# Designing a nanobody against a fungal eliciting plant response-like protein

The target is an eliciting plant response-like protein from the Dikarya group of fungi, possibly a single domain of it. The binder is a 117-residue nanobody.

Target sequence: MQFSKILGALSLLAAASATTVSYDTGYDDPSRPLTSVACSDGTNGVMWKYNWKTQGDVTGFPYIGGAEAISGWNSPNCGTCWQATYNGRTIHILAIDHAASGLNIGLTAMNDLTNGHAEELGRVDADVQQVPLSTCGL

Starting nanobody: QVQLQESGGGLVQPGGSLRLSCAASGFTFSDYLLRWYRQAPGEEREFVAFISSSGRTANYADSVKGRFTISRDNGKNTLYLQMNSLKPEDTAVYFCVAQRSGTKPSWGQGTQVTVSS

Here is the predicted structure of the unmutated complex.
Amino acid sequence: MQFSKILGALSLLAAASATTVSYDTGYDDPSRPLTSVACSDGTNGVMWKYNWKTQGDVTGFPYIGGAEAISGWNSPNCGTCWQATYNGRTIHILAIDHAASGLNIGLTAMNDLTNGHAEELGRVDADVQQVPLSTCGL
Amino acid sequence: QVQLQESGGGLVQPGGSLRLSCAASGFTFSDYLLRWYRQAPGEEREFVAFISSSGRTANYADSVKGRFTISRDNGKNTLYLQMNSLKPEDTAVYFCVAQRSGTKPSWGQGTQVTVSS
């Protein structure tokens, strides 16, 4: 009797983990001071490392946001670059802030990811991975 | 290859107006987010404005809100900056910047704007 082996393989192909991507219009504001985000000052922050003061100073603004990997102020994961793919569309985000789960990005970036449907969708499950910093222009 | 060329800079009196243009070639213009930055002598580059690839979203630095308007004409592959109510502190080299999501931004060579009496 040879019928048990098929079931094991199917259960191991359960979905790759999807990562939530949500939006916050605050990341679209070029004048918002970087002192308001987790990756502000401190040795791992972005203000000291790059001499940036506002979100508009950031290379690649408005493709910025928060990532779950950034646990709080001065996280060693500050300034990491993240790729999100949703329905064949791909964006890159420089993580400068904390997010409770997945990525939390600006409205402009979320519309690029969702083909203009950011406000209708609110949040999506996407394929998210860390990528080299050069992908974010740094 | 992305190519950007700014024009329309010059000398203008306080309270005056200028319209900057950025002619673009070598890429699919409608796929790119477009920005204006400026740099005064001895200062770091400063964000001025952006317009989304669709043209539906624009945003501005606080220092220029209500005075400057960013726009794009996809039929002419041209980005514009209409600058009204100019002040001496607007004196700078103005740069056109183009970025497709997932790529490094591309910069033009800049055009000088001088506001003085």
């Amino acid at each position: 009797m040879q019928f048990s082996k098929i079931l094991g393989a199917l259960s191991l192909l359960a979905a790759a983990s999807a990562t939530t991507v949500s939006y916050d219009t605050g990341y679209d504001d070029p004048s918002r001071p970087l002192t308001s985000v987790a990756c502000s000052d401190g040795t791992n922050g972005v203000m000291w490392k790059y001499n940036w003061k506002t979100q508009g100073d950031v290379t690649g603004f408005p493709y910025i946001g928060g990532a779950e990997a950034i646990s709080g102020w001065n996280s060693p994961n500050c300034g990491t670059c993240w790729q999100a793919t949703y329905n064949g569309r791909t964006i890159h985000i420089l993580a400068i802030d904390h997010a409770a789960s997945g990525l939390n990005i600006g409205l402009t970036a979320m519309n690029d990811l969702t083909n203009g449907h950011a406000e209708e969708l609110g949040r999506v499950d996407a394929d998210v991975q860390q990528v080299p910093l050069s992908t974010c222009g740094l | 290859q992305v190519q950007l060329q700014e024009s329309g800079g010059g000398l203008v009196q306080p309270g005056g107006s200028l319209r900057l243009s950025c002619a673009a070639s070598g890429f699919t213009f409608s796929d790119y987010l477009l920005r204006w930055y400026r740099q005064a002598p001895g200062e770091e580059r400063e964000f001025v404005a952006f317009i989304s690839s669709s043209g539906r979203t624009a945003n501005y630095a606080d220092s220029v809100k209500g005075r400057f308007t960013i726009s794009r004409d996809n039929g002419k592959n041209t980005l514009y900056l209409q600058m009204n109510s100019l002040k001496p502190e607007d004196t700078a080299v103005y740069f056109c910047v183009a970025q497709r999501s997932g790529t490094k931004p591309s910069w033009g060579q800049g055009t000088q704007v001088t506001v003085s009496s």

The target's site centers on two loop-rich stretches, D28 to S31 and G56 to Y63. Around them lie strand residues I91 and H92, helix residues T108 and D112, loop residue N51, and T135 to G137 near the C-terminus.

All structures and shifts in binding here are computed predictions, with no experiment to confirm them. Residues are numbered sequentially along each chain, not by an antibody scheme. Every change is in the nanobody, and each variant is built on and compared with the best design so far. The starting design has no reliably predicted position on the target.

## L33→I

What does L33→I in CDR1 do?

Result: It ranks worse. Isoleucine is just as hydrophobic but branches closer to the backbone. Neither design docks convincingly, so no contact explains the difference, and L33 stays.

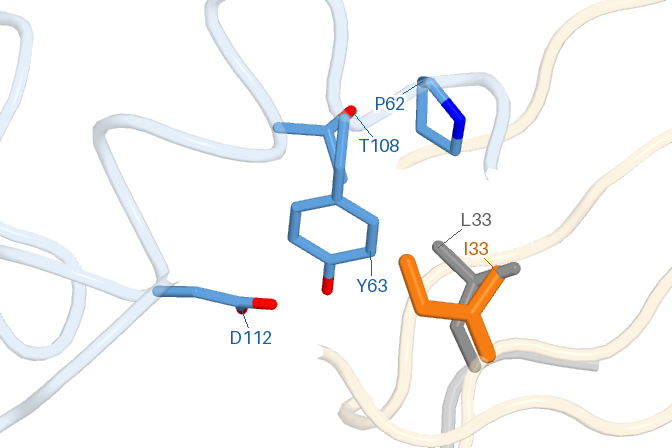
L33→I near target P62, Y63, T108 and D112, with the old side chain gray, the new one orange and target residues blue. Here and below, any dashes link polar atoms that lie close in one sampled model; the text follows the consensus of the predictions, so the two can differ.

## G102→S

How does G102→S in CDR3 fare?

Result: The change is predicted to be deleterious. Serine adds a hydroxyl and narrows the backbone's options, but the binding mode is uncertain with either residue, leaving the cause open. G102 is kept.

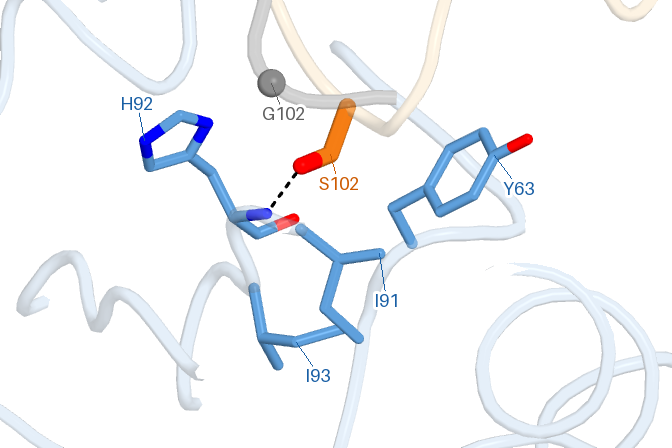
G102→S near target Y63, I91, H92 and I93, with the old binder overlaid on the new pose.

## F50→H and S101→N

What comes of pairing F50→H in CDR2 with S101→N in CDR3?

Result: The pair ranks worse and is dropped. A smaller, polar ring and an amide both offer hydrogen bonds, yet no dependable complex emerges to show partners for them.

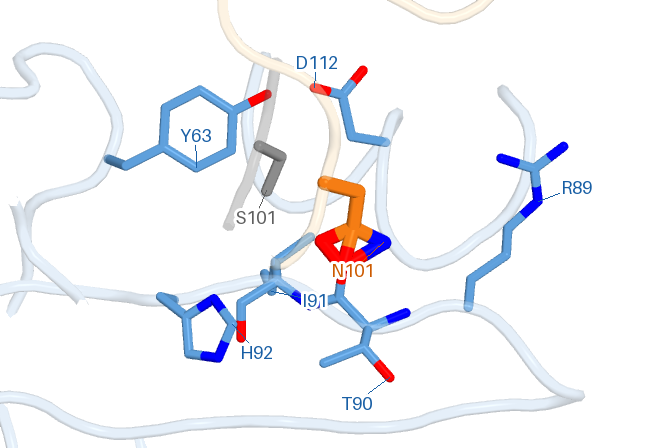
S101→N near target Y63, I91, H92 and D112.

## S101→I and P105→F

How does CDR3 respond to S101→I with P105→F?

Result: Together they are predicted to be deleterious. Extra hydrophobic bulk and the loss of a rigid proline leave the docking unresolved, and neither change can be singled out. Both are discarded.

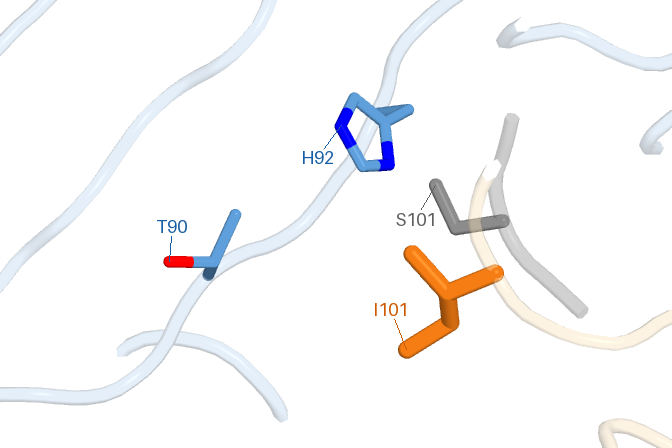
S101→I near target T90 and H92, with the old binder overlaid on the new pose.

## S101→T

What is the effect of S101→T alone?

Result: This variant ranks worse. Threonine keeps the hydroxyl and adds a methyl group. CDR3 may dislike the added size, but without a trustworthy pose that is a guess. Serine remains.

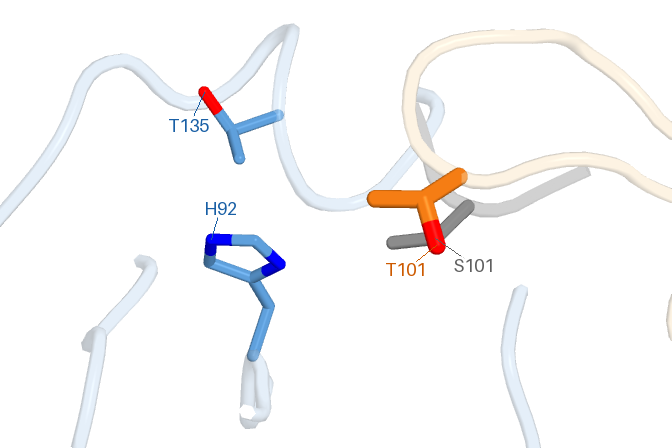
S101→T near target H92 and T135, with the old binder overlaid on the new pose.

## F50→L and S101→T

What happens when F50→L in CDR2 accompanies S101→T?

Result: The combination is predicted to be deleterious. Leucine preserves hydrophobicity while giving up the aromatic ring, and the nanobody's placement stays uncertain. The starting design is still the best so far.

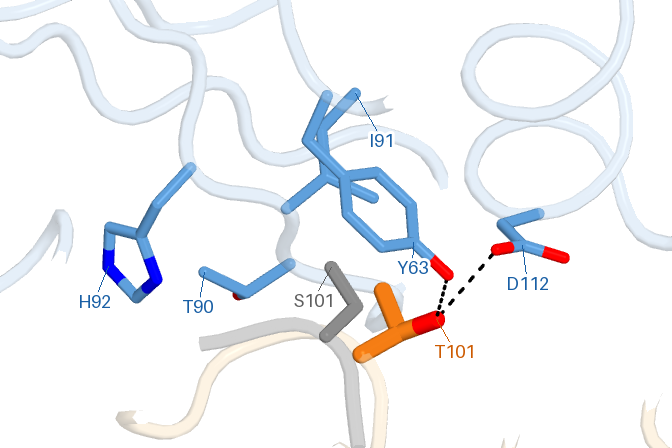
S101→T near target Y63, I91, H92 and D112.

## F50→Y and S52→T

How do F50→Y and S52→T, both in CDR2, perform?

Result: The variant ranks far better and becomes the best design so far. A well-defined complex now appears. Nanobody Y50 lies against target F61, P62 and T108 and hydrogen-bonds to D28 and T108, while T52 only grazes T108.

Tyrosine plausibly suits this spot because its ring covers the nonpolar patch while its hydroxyl reaches the polar rim. The contacts point to Y50, but the changes arrive together, so T52 may also contribute. Both are carried forward.

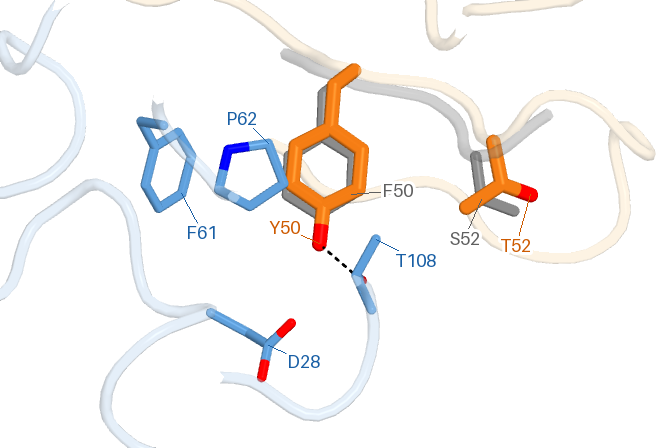
F50→Y and S52→T near target D28, F61, P62 and T108.

## N59→Y

What follows from N59→Y in CDR2?

Result: The change is predicted to be strongly deleterious. Nanobody N59 hydrogen-bonds to the backbone of target D28, whereas tyrosine merely rests against that residue. A compact amide seems to fit this backbone partner better than a long aromatic side chain. N59 is retained.

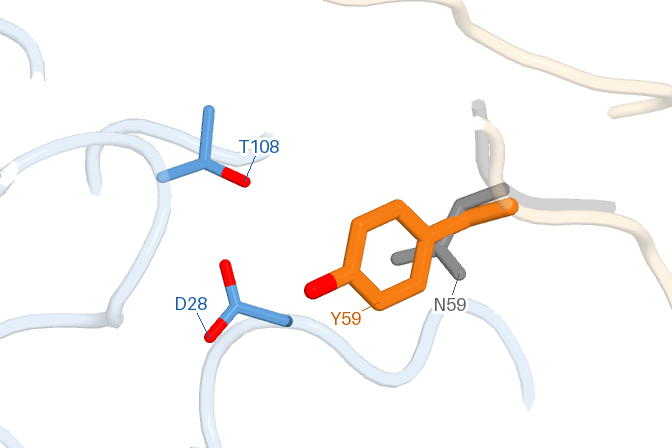
N59→Y near target D28 and T108.

## L33→F and Y50→F

Where do L33→F in CDR1 and Y50→F in CDR2 lead?

Result: The pair ranks far worse, and the complex is no longer reliably predicted. Beforehand, nanobody L33 sits against target P62, and Y50 bonds to D28 and T108. Phenylalanine lacks the hydroxyl for those bonds at position 50 and may crowd P62 at position 33. Either could be responsible, and neither is kept.

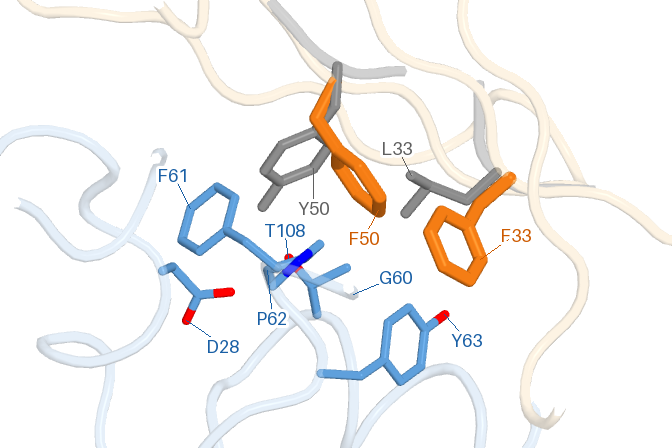
Y50→F and L33→F near target D28, F61, P62, Y63 and T108.

## L33→F and K104→V

What about L33→F with K104→V in CDR3?

Result: A strongly deleterious effect is predicted, with no settled pose. In the best design so far, L33 touches target P62 and K104 touches G137. Valine is shorter than lysine and uncharged. Both variants containing F33 fare badly, hinting that the ring is too large, though it is never tested alone. L33 and K104 stay.

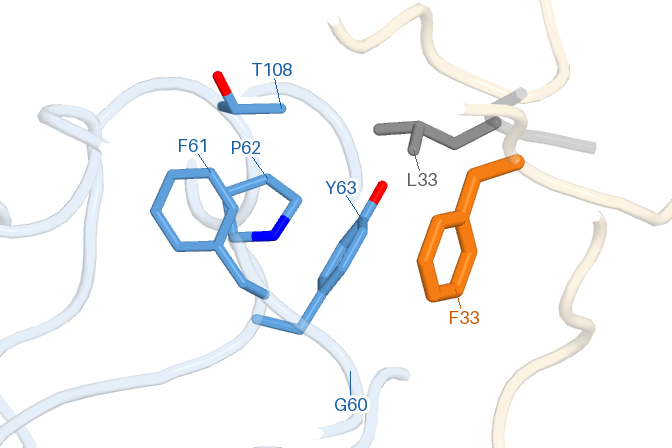
L33→F near target G60, F61, P62, Y63 and T108.

## S101→G

What does S101→G do in CDR3?

Result: It ranks far better, and G101 joins the best design so far. Serine packs against target I91, hydrogen-bonds to D112, and makes two bonds to H92 through its backbone. Glycine keeps only the backbone-to-backbone bond with H92.

Fewer contacts do not explain the gain. One inference is that glycine's small size and flexibility let the loop meet the target's strand with less strain. That would fit the poorer showing of threonine, asparagine and isoleucine here, although those come from designs with uncertain poses, mostly alongside other changes.

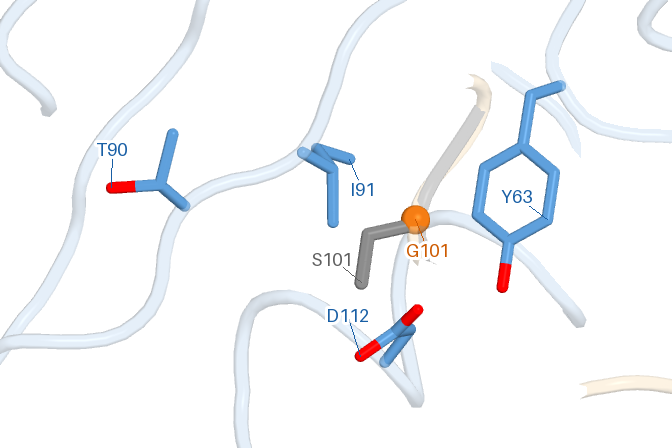
S101→G near target Y63, T90, I91 and D112.

## G102→L and K104→R

How does CDR3 take G102→L with K104→R?

Result: The variant ranks far worse and loses its defined pose. Nanobody G102 lightly brushes target Y63, H92, T135 and C136, so leucine may have too little room. Arginine keeps the charge of K104, which contacts G137, but has a broader tip. Their effects cannot be separated, and both are dropped.

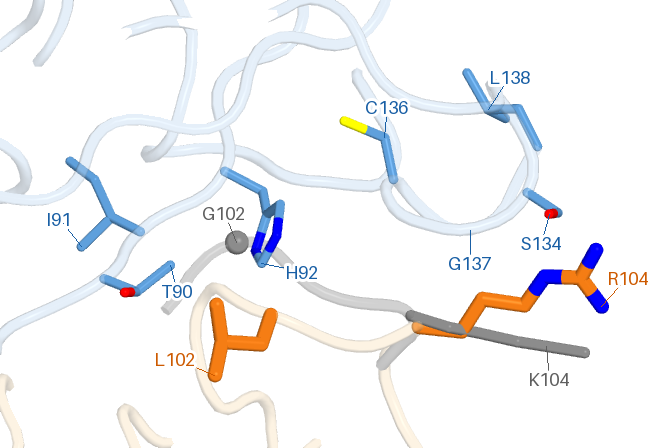
G102→L and K104→R near target I91, H92, C136 and G137, with the variant overlaid on the earlier design's pose.

## Y50→W and N59→S

What is the outcome of Y50→W with N59→S in CDR2?

Result: These changes are predicted to be strongly deleterious, leaving the docking uncertain. Both original residues hydrogen-bond to target D28, Y50 to the side chain and N59 to the backbone. Tryptophan is larger and has no hydroxyl, while serine may be too short to reach. The pair probably weakens this shared attachment and is not kept.

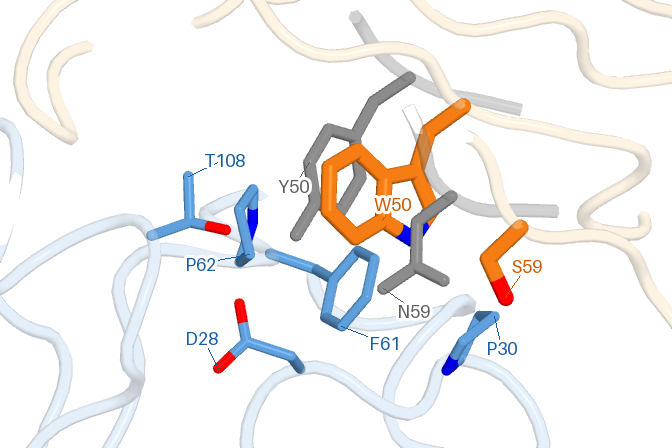
Y50→W and N59→S near target D28, P30, F61, P62 and T108.

## P105→R

How does P105→R in CDR3 compare?

Result: It ranks far worse. Arginine contacts target T59 just as proline does, but other interactions shift. Nanobody R35 loses its hydrogen bond to the T59 backbone, and Q99 loses both its backbone bond and its packing with target G60. A new bond from nanobody D62 to target S31 apparently does not compensate. Proline's rigidity may hold CDR3 in a shape that supports its neighbors, and P105 stays.

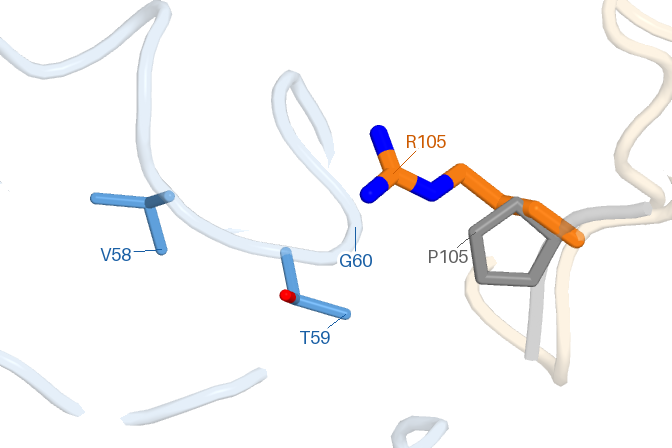
P105→R near target V58, T59 and G60.

## Y50→F and G101→R

What results from Y50→F in CDR2 with G101→R in CDR3?

Result: The predicted effect is strongly deleterious, and no reliable complex remains. Phenylalanine removes the hydroxyl that bonds to target D28 and T108. Arginine adds a long, charged side chain where the G101 backbone pairs with target H92. Either could disturb the interface, and neither is adopted.

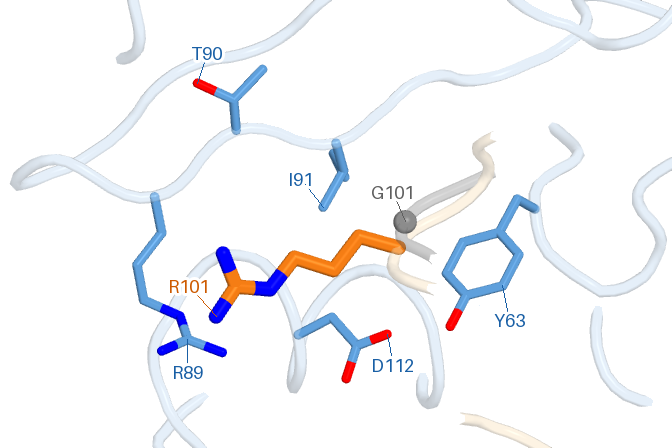
G101→R near target Y63, R89, T90, I91 and D112.

## The resulting design

The best design overall carries F50→Y, S52→T and S101→G. It ranks far better than the start, and its interface is predicted with confidence.

Final nanobody: QVQLQESGGGLVQPGGSLRLSCAASGFTFSDYLLRWYRQAPGEEREFVAYITSSGRTANYADSVKGRFTISRDNGKNTLYLQMNSLKPEDTAVYFCVAQRGGTKPSWGQGTQVTVSS

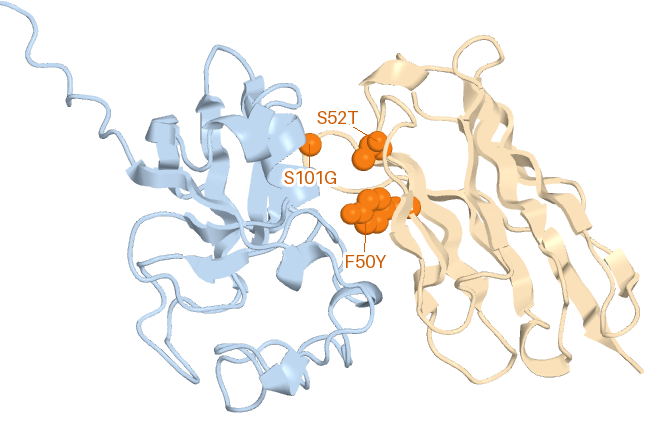
The whole final complex, with the target pale blue, the binder pale orange and side chains that differ from the start as orange spheres.

## What this target wants from a binder

In CDR2, the predictions favor tyrosine at position 50, combining aromatic packing on target F61 and P62 with hydrogen bonds to D28 and T108. Asparagine at 59 adds a bond to the D28 backbone. T52 accompanies Y50, but its own value is unknown. In CDR1, leucine at 33 supplies moderate hydrophobic bulk against target P62.

In CDR3, they favor glycine at 101 and 102 beside target H92, and proline at 105 against T59. Nanobody T103 and K104 add packing on target H92 and G137, respectively.

The target's G56 to F61 stretch offers backbone hydrogen bonds to the polar side chains of nanobody R35, Y37 and Q99. Framework F47 covers target P30, G56 and F61, and E44 bonds to target N51. Nanobody D62 reaches target S31 but sits near the like-charged D29. None of these six positions is varied, so their roles rest on the model alone.

The predictions argue against side chains at 101 and 102, larger rings at 33 or 59, replacing P105 with arginine, and losing the Y50 hydroxyl. The warnings about 33 and 50 are less certain because they rest on paired changes. Overall, the favored binder keeps its hydrogen bonds to the target's backbone and a compact CDR3.